A lone aspartate sat beside a patch of leucines and isoleucines on the target, a DUF2577 domain-containing protein from Eubacteriales. The binder was a nanobody, numbered here sequentially rather than by an antibody scheme. All structures and binding changes were computed, and none was confirmed by measurement.

Target: MFLPEIQLSIKNYLETIKLTDYVYGEITSLSPLRIKIDQKLELPDSVIILTSNVIEKKIIVGVEEITINEGLQINDKVILLRVEKGQKFIVLSKVV

Starting nanobody: QVQLQESGGGLEQAGDSLRLSCAASGLSSSTYTMGWFRQAPGKEREFVAYISSNGDDTYYTNSVKGRFTISRDNAKNTVYLQMNSLKPEDTAVYYCARGLGGYSSRTANFYAYWGQGTQVTVSS

Predicted structure:
Amino acid sequence: MFLPEIQLSIKNYLETIKLTDYVYGEITSLSPLRIKIDQKLELPDSVIILTSNVIEKKIIVGVEEITINEGLQINDKVILLRVEKGQKFIVLSKVV
Amino acid sequence: QVQLQESGGGLEQAGDSLRLSCAASGLSSSTYTMGWFRQAPGKEREFVAYISSNGDDTYYTNSVKGRFTISRDNAKNTVYLQMNSLKPEDTAVYYCARGLGGYSSRTANFYAYWGQGTQVTVSS
Repeated sequence: MFLPEIQLSIKNYLETIKLTDYVYGEITSLSPLRIKIDQKLELPDSVIILTSNVIEKKIIVGVEEITINEGLQINDKVILLRVEKGQKFIVLSKVV
Repeated sequence: QVQLQESGGGLEQAGDSLRLSCAASGLSSSTYTMGWFRQAPGKEREFVAYISSNGDDTYYTNSVKGRFTISRDNAKNTVYLQMNSLKPEDTAVYYCARGLGGYSSRTANFYAYWGQGTQVTVSS
């Protein structure tokens, strides 16, 4: 059994199990939430997990209500963590 | 902090109408998606409807589409669910929920705040 055949088998296996990795995405819709991660792949809300970094947050300062995080907007670029063999995507943060 | 309080539940007969209200207190909810979910005895909580922050985008689960209408009055910080043509299958505890922002989803994980629920019972 030659080393190249073993390496190809391992490569094919690893690609199939979709190990944890990061991917970039772009917000294409907020209602419902959609994130495009590839030319042809748009993640539906059912597989997206949001972090506190990307949710809307408000506070009260004195008598004013101030938004301290506006959350995600259309065309925002984000970095995601692909988890659970590609079944879920955690939105870690916006990127510049 | 936001607290959500549902009201308007009750016992109805099939074919009747009922209007649920959800009053939010605390920080303004006008920039947030709002939703209604329901849970029948022995079943998982299921999505009913959501409404976007400005009210322009609404979505309904198939079993209530055409019968239920979600609406909101941001000046009153209140969300409504008008339930027409009630069926026994609509019997459940109805929960109001506020989203994590202006993001609309049928998935319960996208909602950070939940009311205590109001019982709706529809007899045949």

The nanobody's CDR3 loop covered that patch, setting Y103 among target L30, L33, L50 and L72, and F110 beside the aspartate, D45. Each variant was built on the template, meaning the best design so far, and compared with it. Edited residues always belong to the binder, and the residues they touch to the target.

L27→D/D57→I replaced a CDR1 leucine lying against target I60 and E65 and a CDR2 aspartate hydrogen-bonded to S31. Predicted binding was far weaker than the template's, with no reliable pose. A new charge near E65 or the lost hydrogen bond could have been responsible.

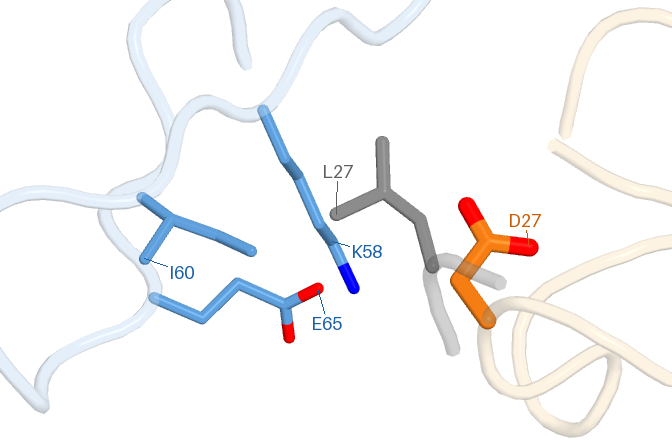
L27→D near target K58, I60 and E65, with the old side chain gray, the new one orange and target residues blue. These views use one predicted model apiece and draw its polar contacts as dashes; a bond that most other predictions lack is treated as absent in the text.

T107→P/A108→S changed a threonine that grazed target D45 and S46 and an alanine with no steady partner. The variant was predicted to perform worse, and its placement was uncertain. Proline may have constrained CDR3 unfavorably.

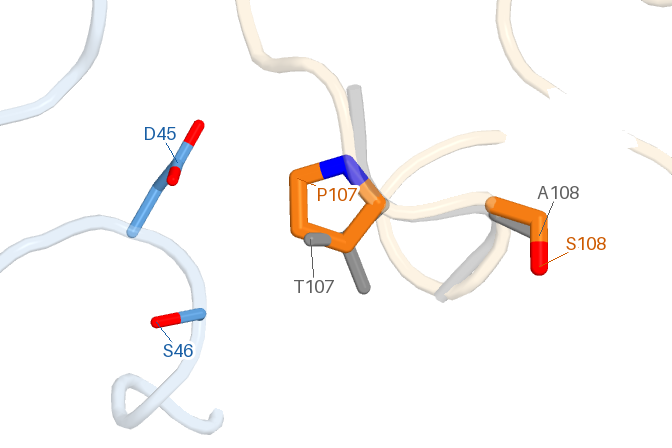
T107→P/A108→S near target D45 and S46.

S52→N/T107→I altered the same threonine and a serine that brushed target S31. Predicted binding was far stronger, and this became the template. N52 still only brushed S31, while I107 settled against S46. The larger nonpolar side chain plausibly fitted better, though neither edit was tested alone.

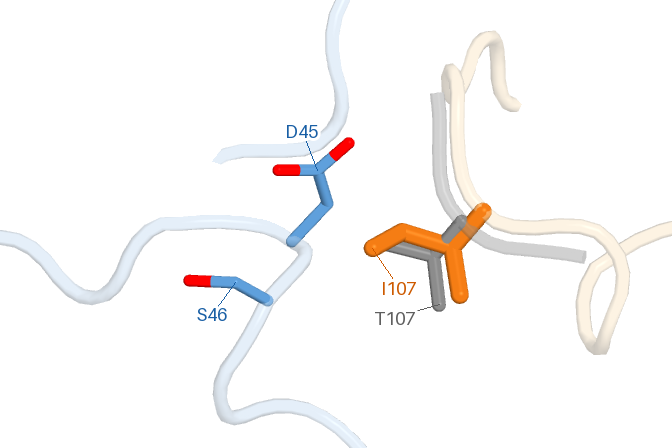
T107→I near target D45 and S46.

T31→S/G102→N changed a threonine hydrogen-bonded to target E56 and K58 and a glycine skimming L30 and E56. Predicted affinity decreased. Those contacts survived, but binder Y103 lost its packing on L33 and G71, and binder L27 left I59, suggesting a shift in the loops.

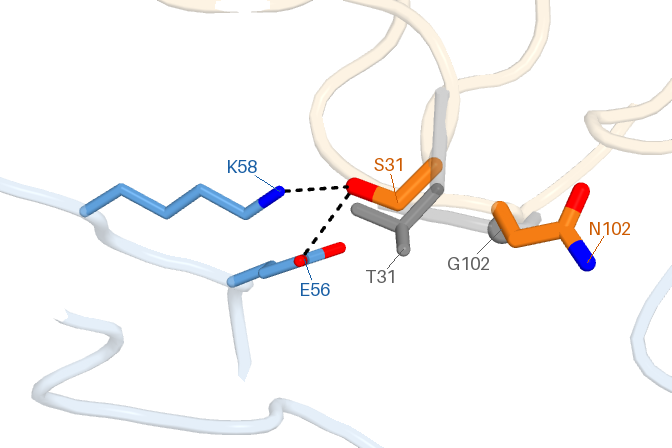
T31→S/G102→N near target E56 and K58.

L27→I/Y50→R/F110→W altered a leucine on target K58, I59, I60 and E65, a tyrosine grazing S31 and P32, and a phenylalanine against L33, D45, I48 and L50. The modeled complex was greatly destabilized and had no dependable pose. Tryptophan may have been too bulky, among other possible causes.

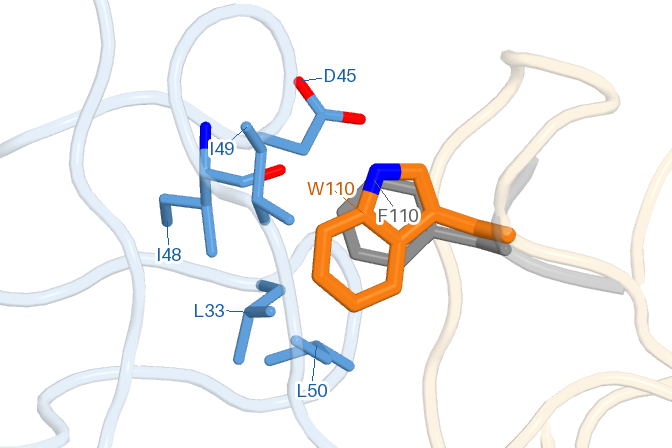
F110→W, overlaid on the template's pose, near target L33, D45, I48 and L50.

N52→G/L100→Q removed a light touch on target S31 and a leucine that packed on I55 and made a backbone hydrogen bond with E56. Predicted binding was much weaker, and the pose unresolved. A polar amide probably suited the greasy I55 surface poorly.

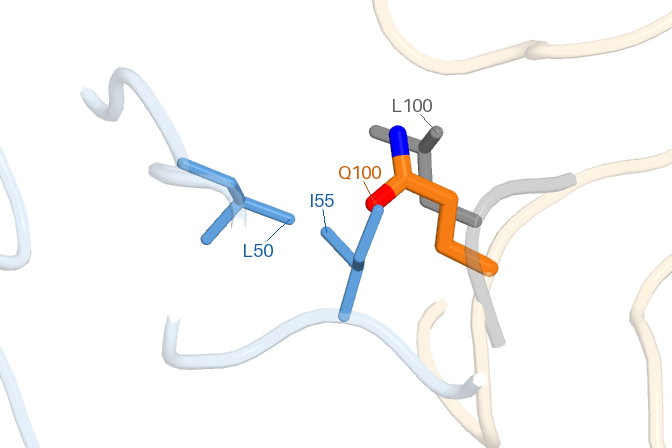
L100→Q, overlaid on the template's pose, near target L50 and I55.

T31→G/G101→D changed the threonine bonded to target E56 and K58 and a glycine just reaching E56. The variant was predicted to perform far worse and could not be placed reliably. Losing a hydroxyl or bringing a negative charge toward E56 might explain this.

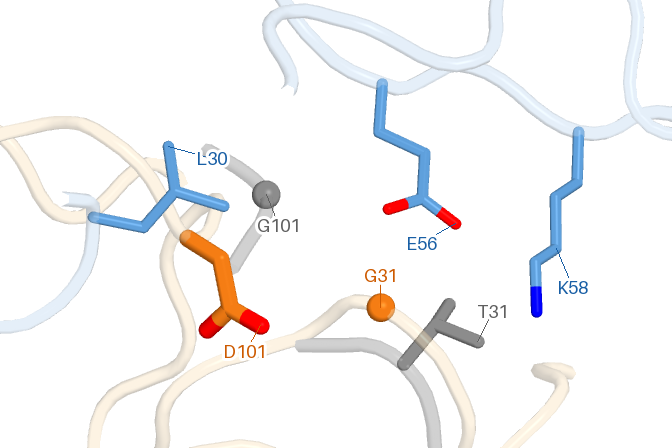
T31→G/G101→D, overlaid on the template's pose, near target L30, E56 and K58.

S53→P/S104→G replaced one serine without steady contacts and another that packed on and hydrogen-bonded to target S31 while pairing its backbone with L30 and L33. Predicted binding was stronger, and both edits were kept. G104 retained the backbone pairing but gave up S31, P53 made no lasting contact, and binder Y103 left G71. The contacts did not explain the gain, which may have come from loop shape.

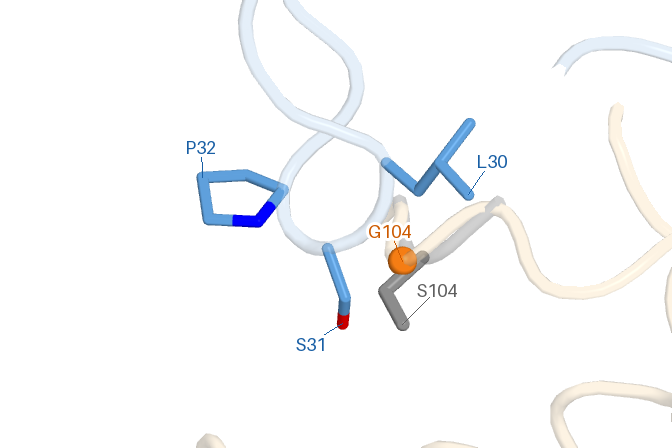
S104→G near target L30, S31 and P32.

D57→N/L100→I/Y103→W altered the aspartate on target S31, the leucine on I55, and the tyrosine that lay among the leucines and hydrogen-bonded to the backbone of V54 and L72. Predicted affinity fell sharply, leaving no trustworthy pose. Tryptophan is larger and lacks the hydroxyl, so it may have fitted that pocket badly.

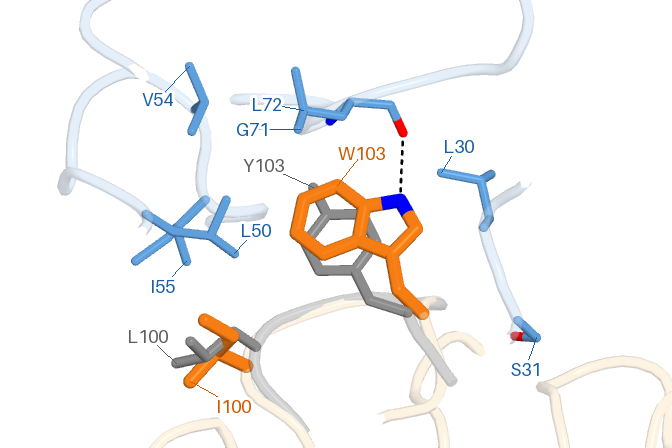
Y103→W/L100→I near target L30, L50, V54, I55 and L72.

L100→V/G102→P/F110→N changed the leucine on target I55 and E56, a glycine grazing L30, S31 and E56, and the phenylalanine on L33, D45, I48 and L50. The modeled complex was stabilized and became the template. V100 packed on L50 and I55 without the E56 bond, P102 stayed peripheral, and N110 packed on L50 and hydrogen-bonded to the backbone of I48 and L50.

Elsewhere, binder R106 gained a salt bridge with target D45 and packing on S46, G104 bonded to S31, and L27 left K58, I59 and I60. An amide can satisfy exposed backbone groups as a phenyl ring cannot, which may have helped, but the edits shared the credit.

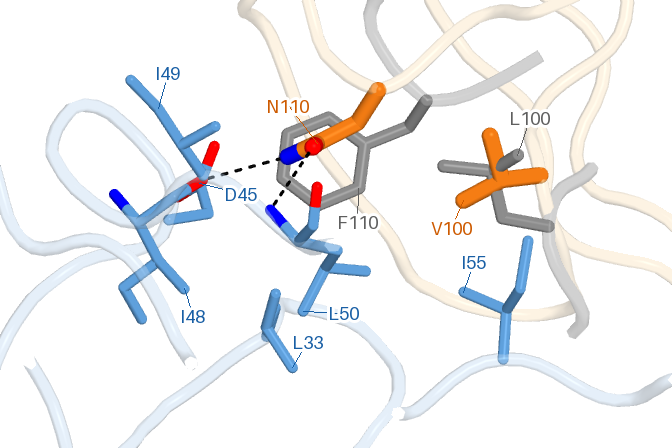
F110→N/L100→V near target D45, I48, L50 and I55.

V100→F/I107→Y put aromatic rings in place of the valine on target L50 and I55 and the isoleucine on S46. Predicted binding was far weaker, with no credible pose. Either ring could have crowded the interface.

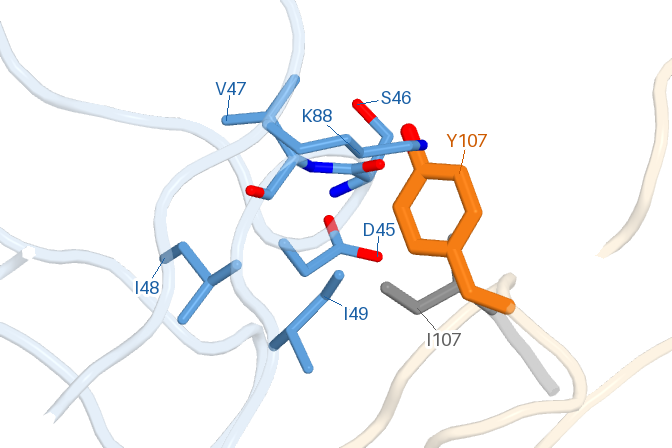
I107→Y, overlaid on the template's pose, near target S46, I49 and K88.

D57→G/Y103→N shortened the aspartate on target S31 and P32 and the tyrosine in the leucine pocket. The variant was predicted to perform much worse, and its position was unsettled. Asparagine would probably leave the pocket underfilled, and glycine cannot supply a side-chain hydrogen bond.

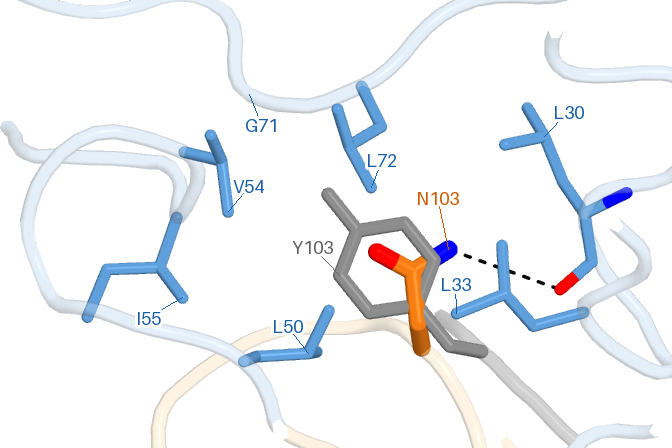
Y103→N near target L30, L33, L50 and L72.

G104→S/I107→P changed the glycine whose backbone bonded to target L30, S31 and L33, and the isoleucine on S46. Predicted binding was weaker. Yet S104 kept the pairing with L30 and L33 and regained its hold on S31, P107 packed on D45, S46 and I49, and binder N52 traded packing on S31 for a hydrogen bond. The contacts gave no clear reason, though the result agreed with the earlier variants carrying G104 or P107.

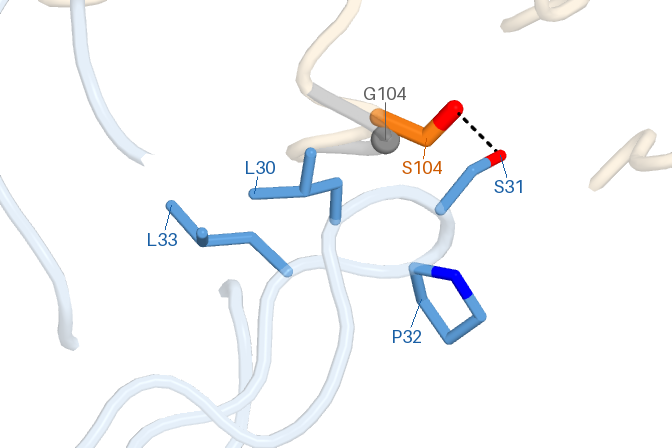
G104→S near target L30, S31, P32 and L33.

Y50→L/R106→D altered the tyrosine grazing target S31 and P32 and the arginine that salt-bridged D45 and lay on S46, close to the like-charged R34. Predicted affinity dropped steeply, and no firm pose emerged. Reversing the charge probably turned attraction to D45 into repulsion.

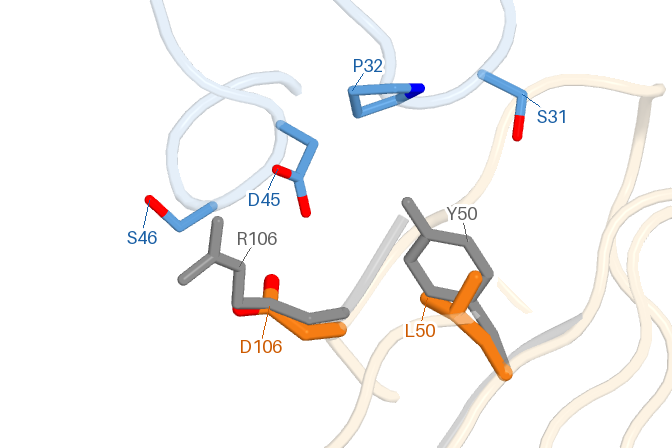
R106→D/Y50→L, overlaid on the template's pose, near target S31, P32, D45 and S46.

V100→A/Y103→T/G104→V changed the valine on target L50 and I55, the pocket tyrosine, and the glycine paired with L30 and L33. The modeled complex was severely destabilized, its arrangement uncertain. The smaller side chains likely buried less nonpolar surface, and V104 may have hindered backbone pairing.

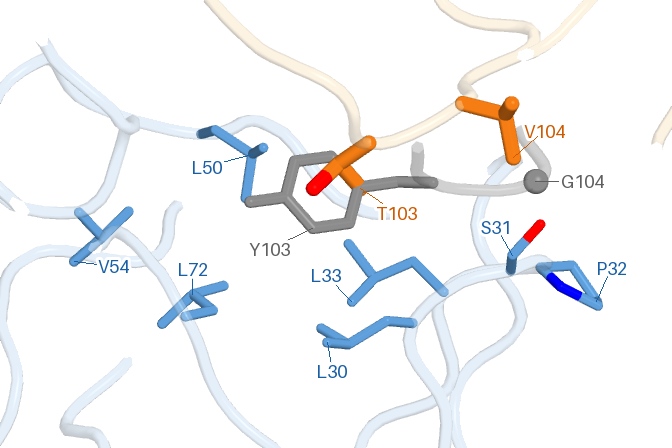
Y103→T/G104→V near target L30, S31, L33, L50 and L72.

Y103→M/I107→H replaced the tyrosine bonded to the backbone of target L72 and the isoleucine on S46. Predicted binding was far weaker, without a reliable pose. Methionine is nonpolar but offers neither ring nor hydroxyl, hinting that the pocket needed more than grease, though H107 could also have been the cause.

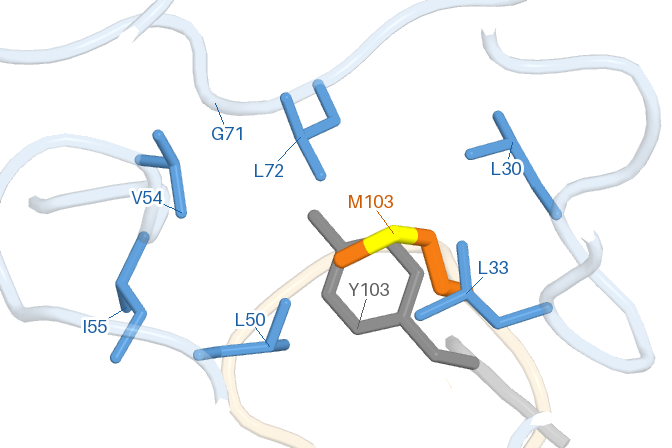
Y103→M near target L30, L33, L50 and L72.

D57→N/N109→T changed the aspartate on target S31 and P32 and an asparagine resting on I49. The variant was predicted to perform far worse and lacked a dependable pose. Aspartate may accept a hydrogen bond from S31 better than asparagine does, or T109 may have fitted poorly.

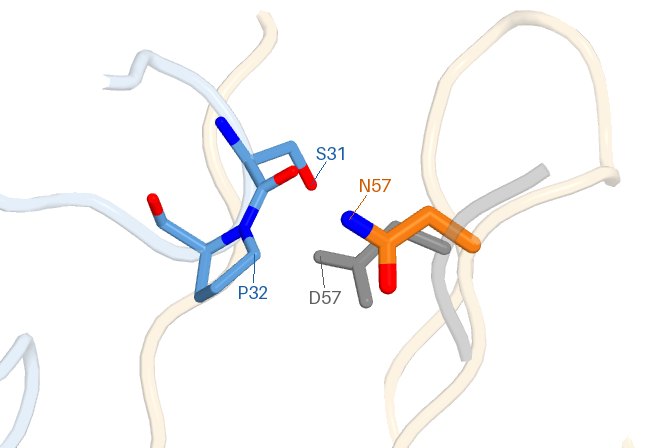
D57→N, overlaid on the template's pose, near target S31 and P32.

V100→L/I107→R lengthened the valine on target L50 and I55 and the isoleucine on S46. Predicted binding was much weaker. L100 kept the same partners, while R107 bonded to the S46 backbone and packed on S46, I49 and K88. Binder N109 lost I49, and binder R106 traded packing on S46 for a hydrogen bond. Repulsion between R107 and target K88 may have outweighed the added contacts.

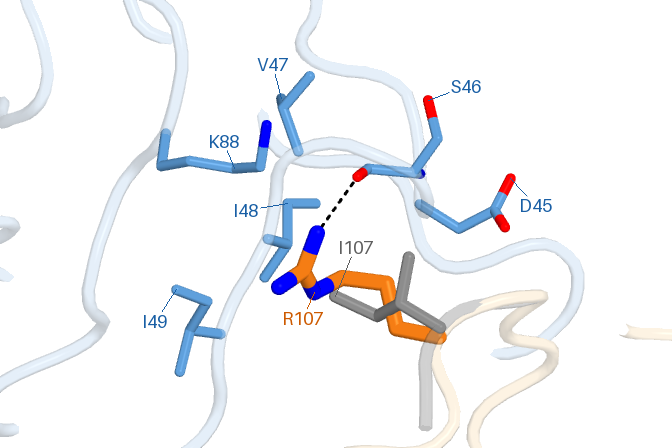
I107→R near target S46, I49 and K88.

Y32→R/I107→W replaced a tyrosine just touching target E56 and the isoleucine on S46. Predicted affinity decreased greatly, and the pose was indeterminate. Tryptophan may have been too large, and any attraction between R32 and E56 did not appear to compensate.

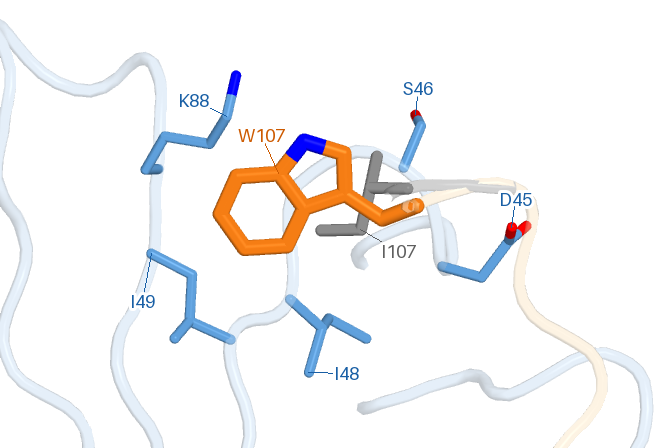
I107→W, overlaid on the template's pose, near target S46, I49 and K88.

The best design carried S52→N/S53→P/L100→V/G102→P/S104→G/T107→I/F110→N. It was predicted to bind far better than the starting nanobody, through a confidently modeled interface.

Final nanobody: QVQLQESGGGLEQAGDSLRLSCAASGLSSSTYTMGWFRQAPGKEREFVAYINPNGDDTYYTNSVKGRFTISRDNAKNTVYLQMNSLKPEDTAVYYCARGVGPYGSRIANNYAYWGQGTQVTVSS

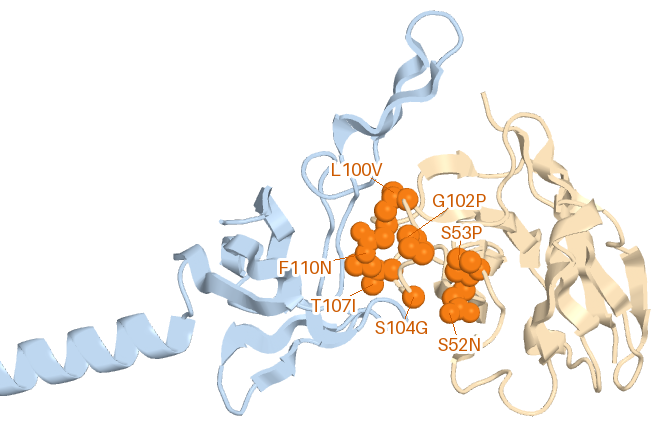
The final complex, with the target pale blue, the binder pale orange and side chains that differ from the start as orange spheres.

Since edits always came in groups, each preference remained an inference. The predictions favored an interface carried by CDR3, with tyrosine at 103 filling the target's L30, L33, L50 and L72 pocket and bonding to its backbone. Around it they favored glycine at 104 for backbone pairing, a compact nonpolar valine at 100 against L50 and I55, and arginine at 106 opposite D45. They also favored isoleucine at 107 on S46, asparagine at 109 on I49, and asparagine at 110 for the backbone of I48 and L50. In CDR2, aspartate at 57 held target S31, with N52 alongside.

The predictions disfavored every variant that replaced binder Y103 or D57, along with those placing a negative charge at 106, a polar or aromatic side chain at 100, or proline, an aromatic ring or a positive charge at 107.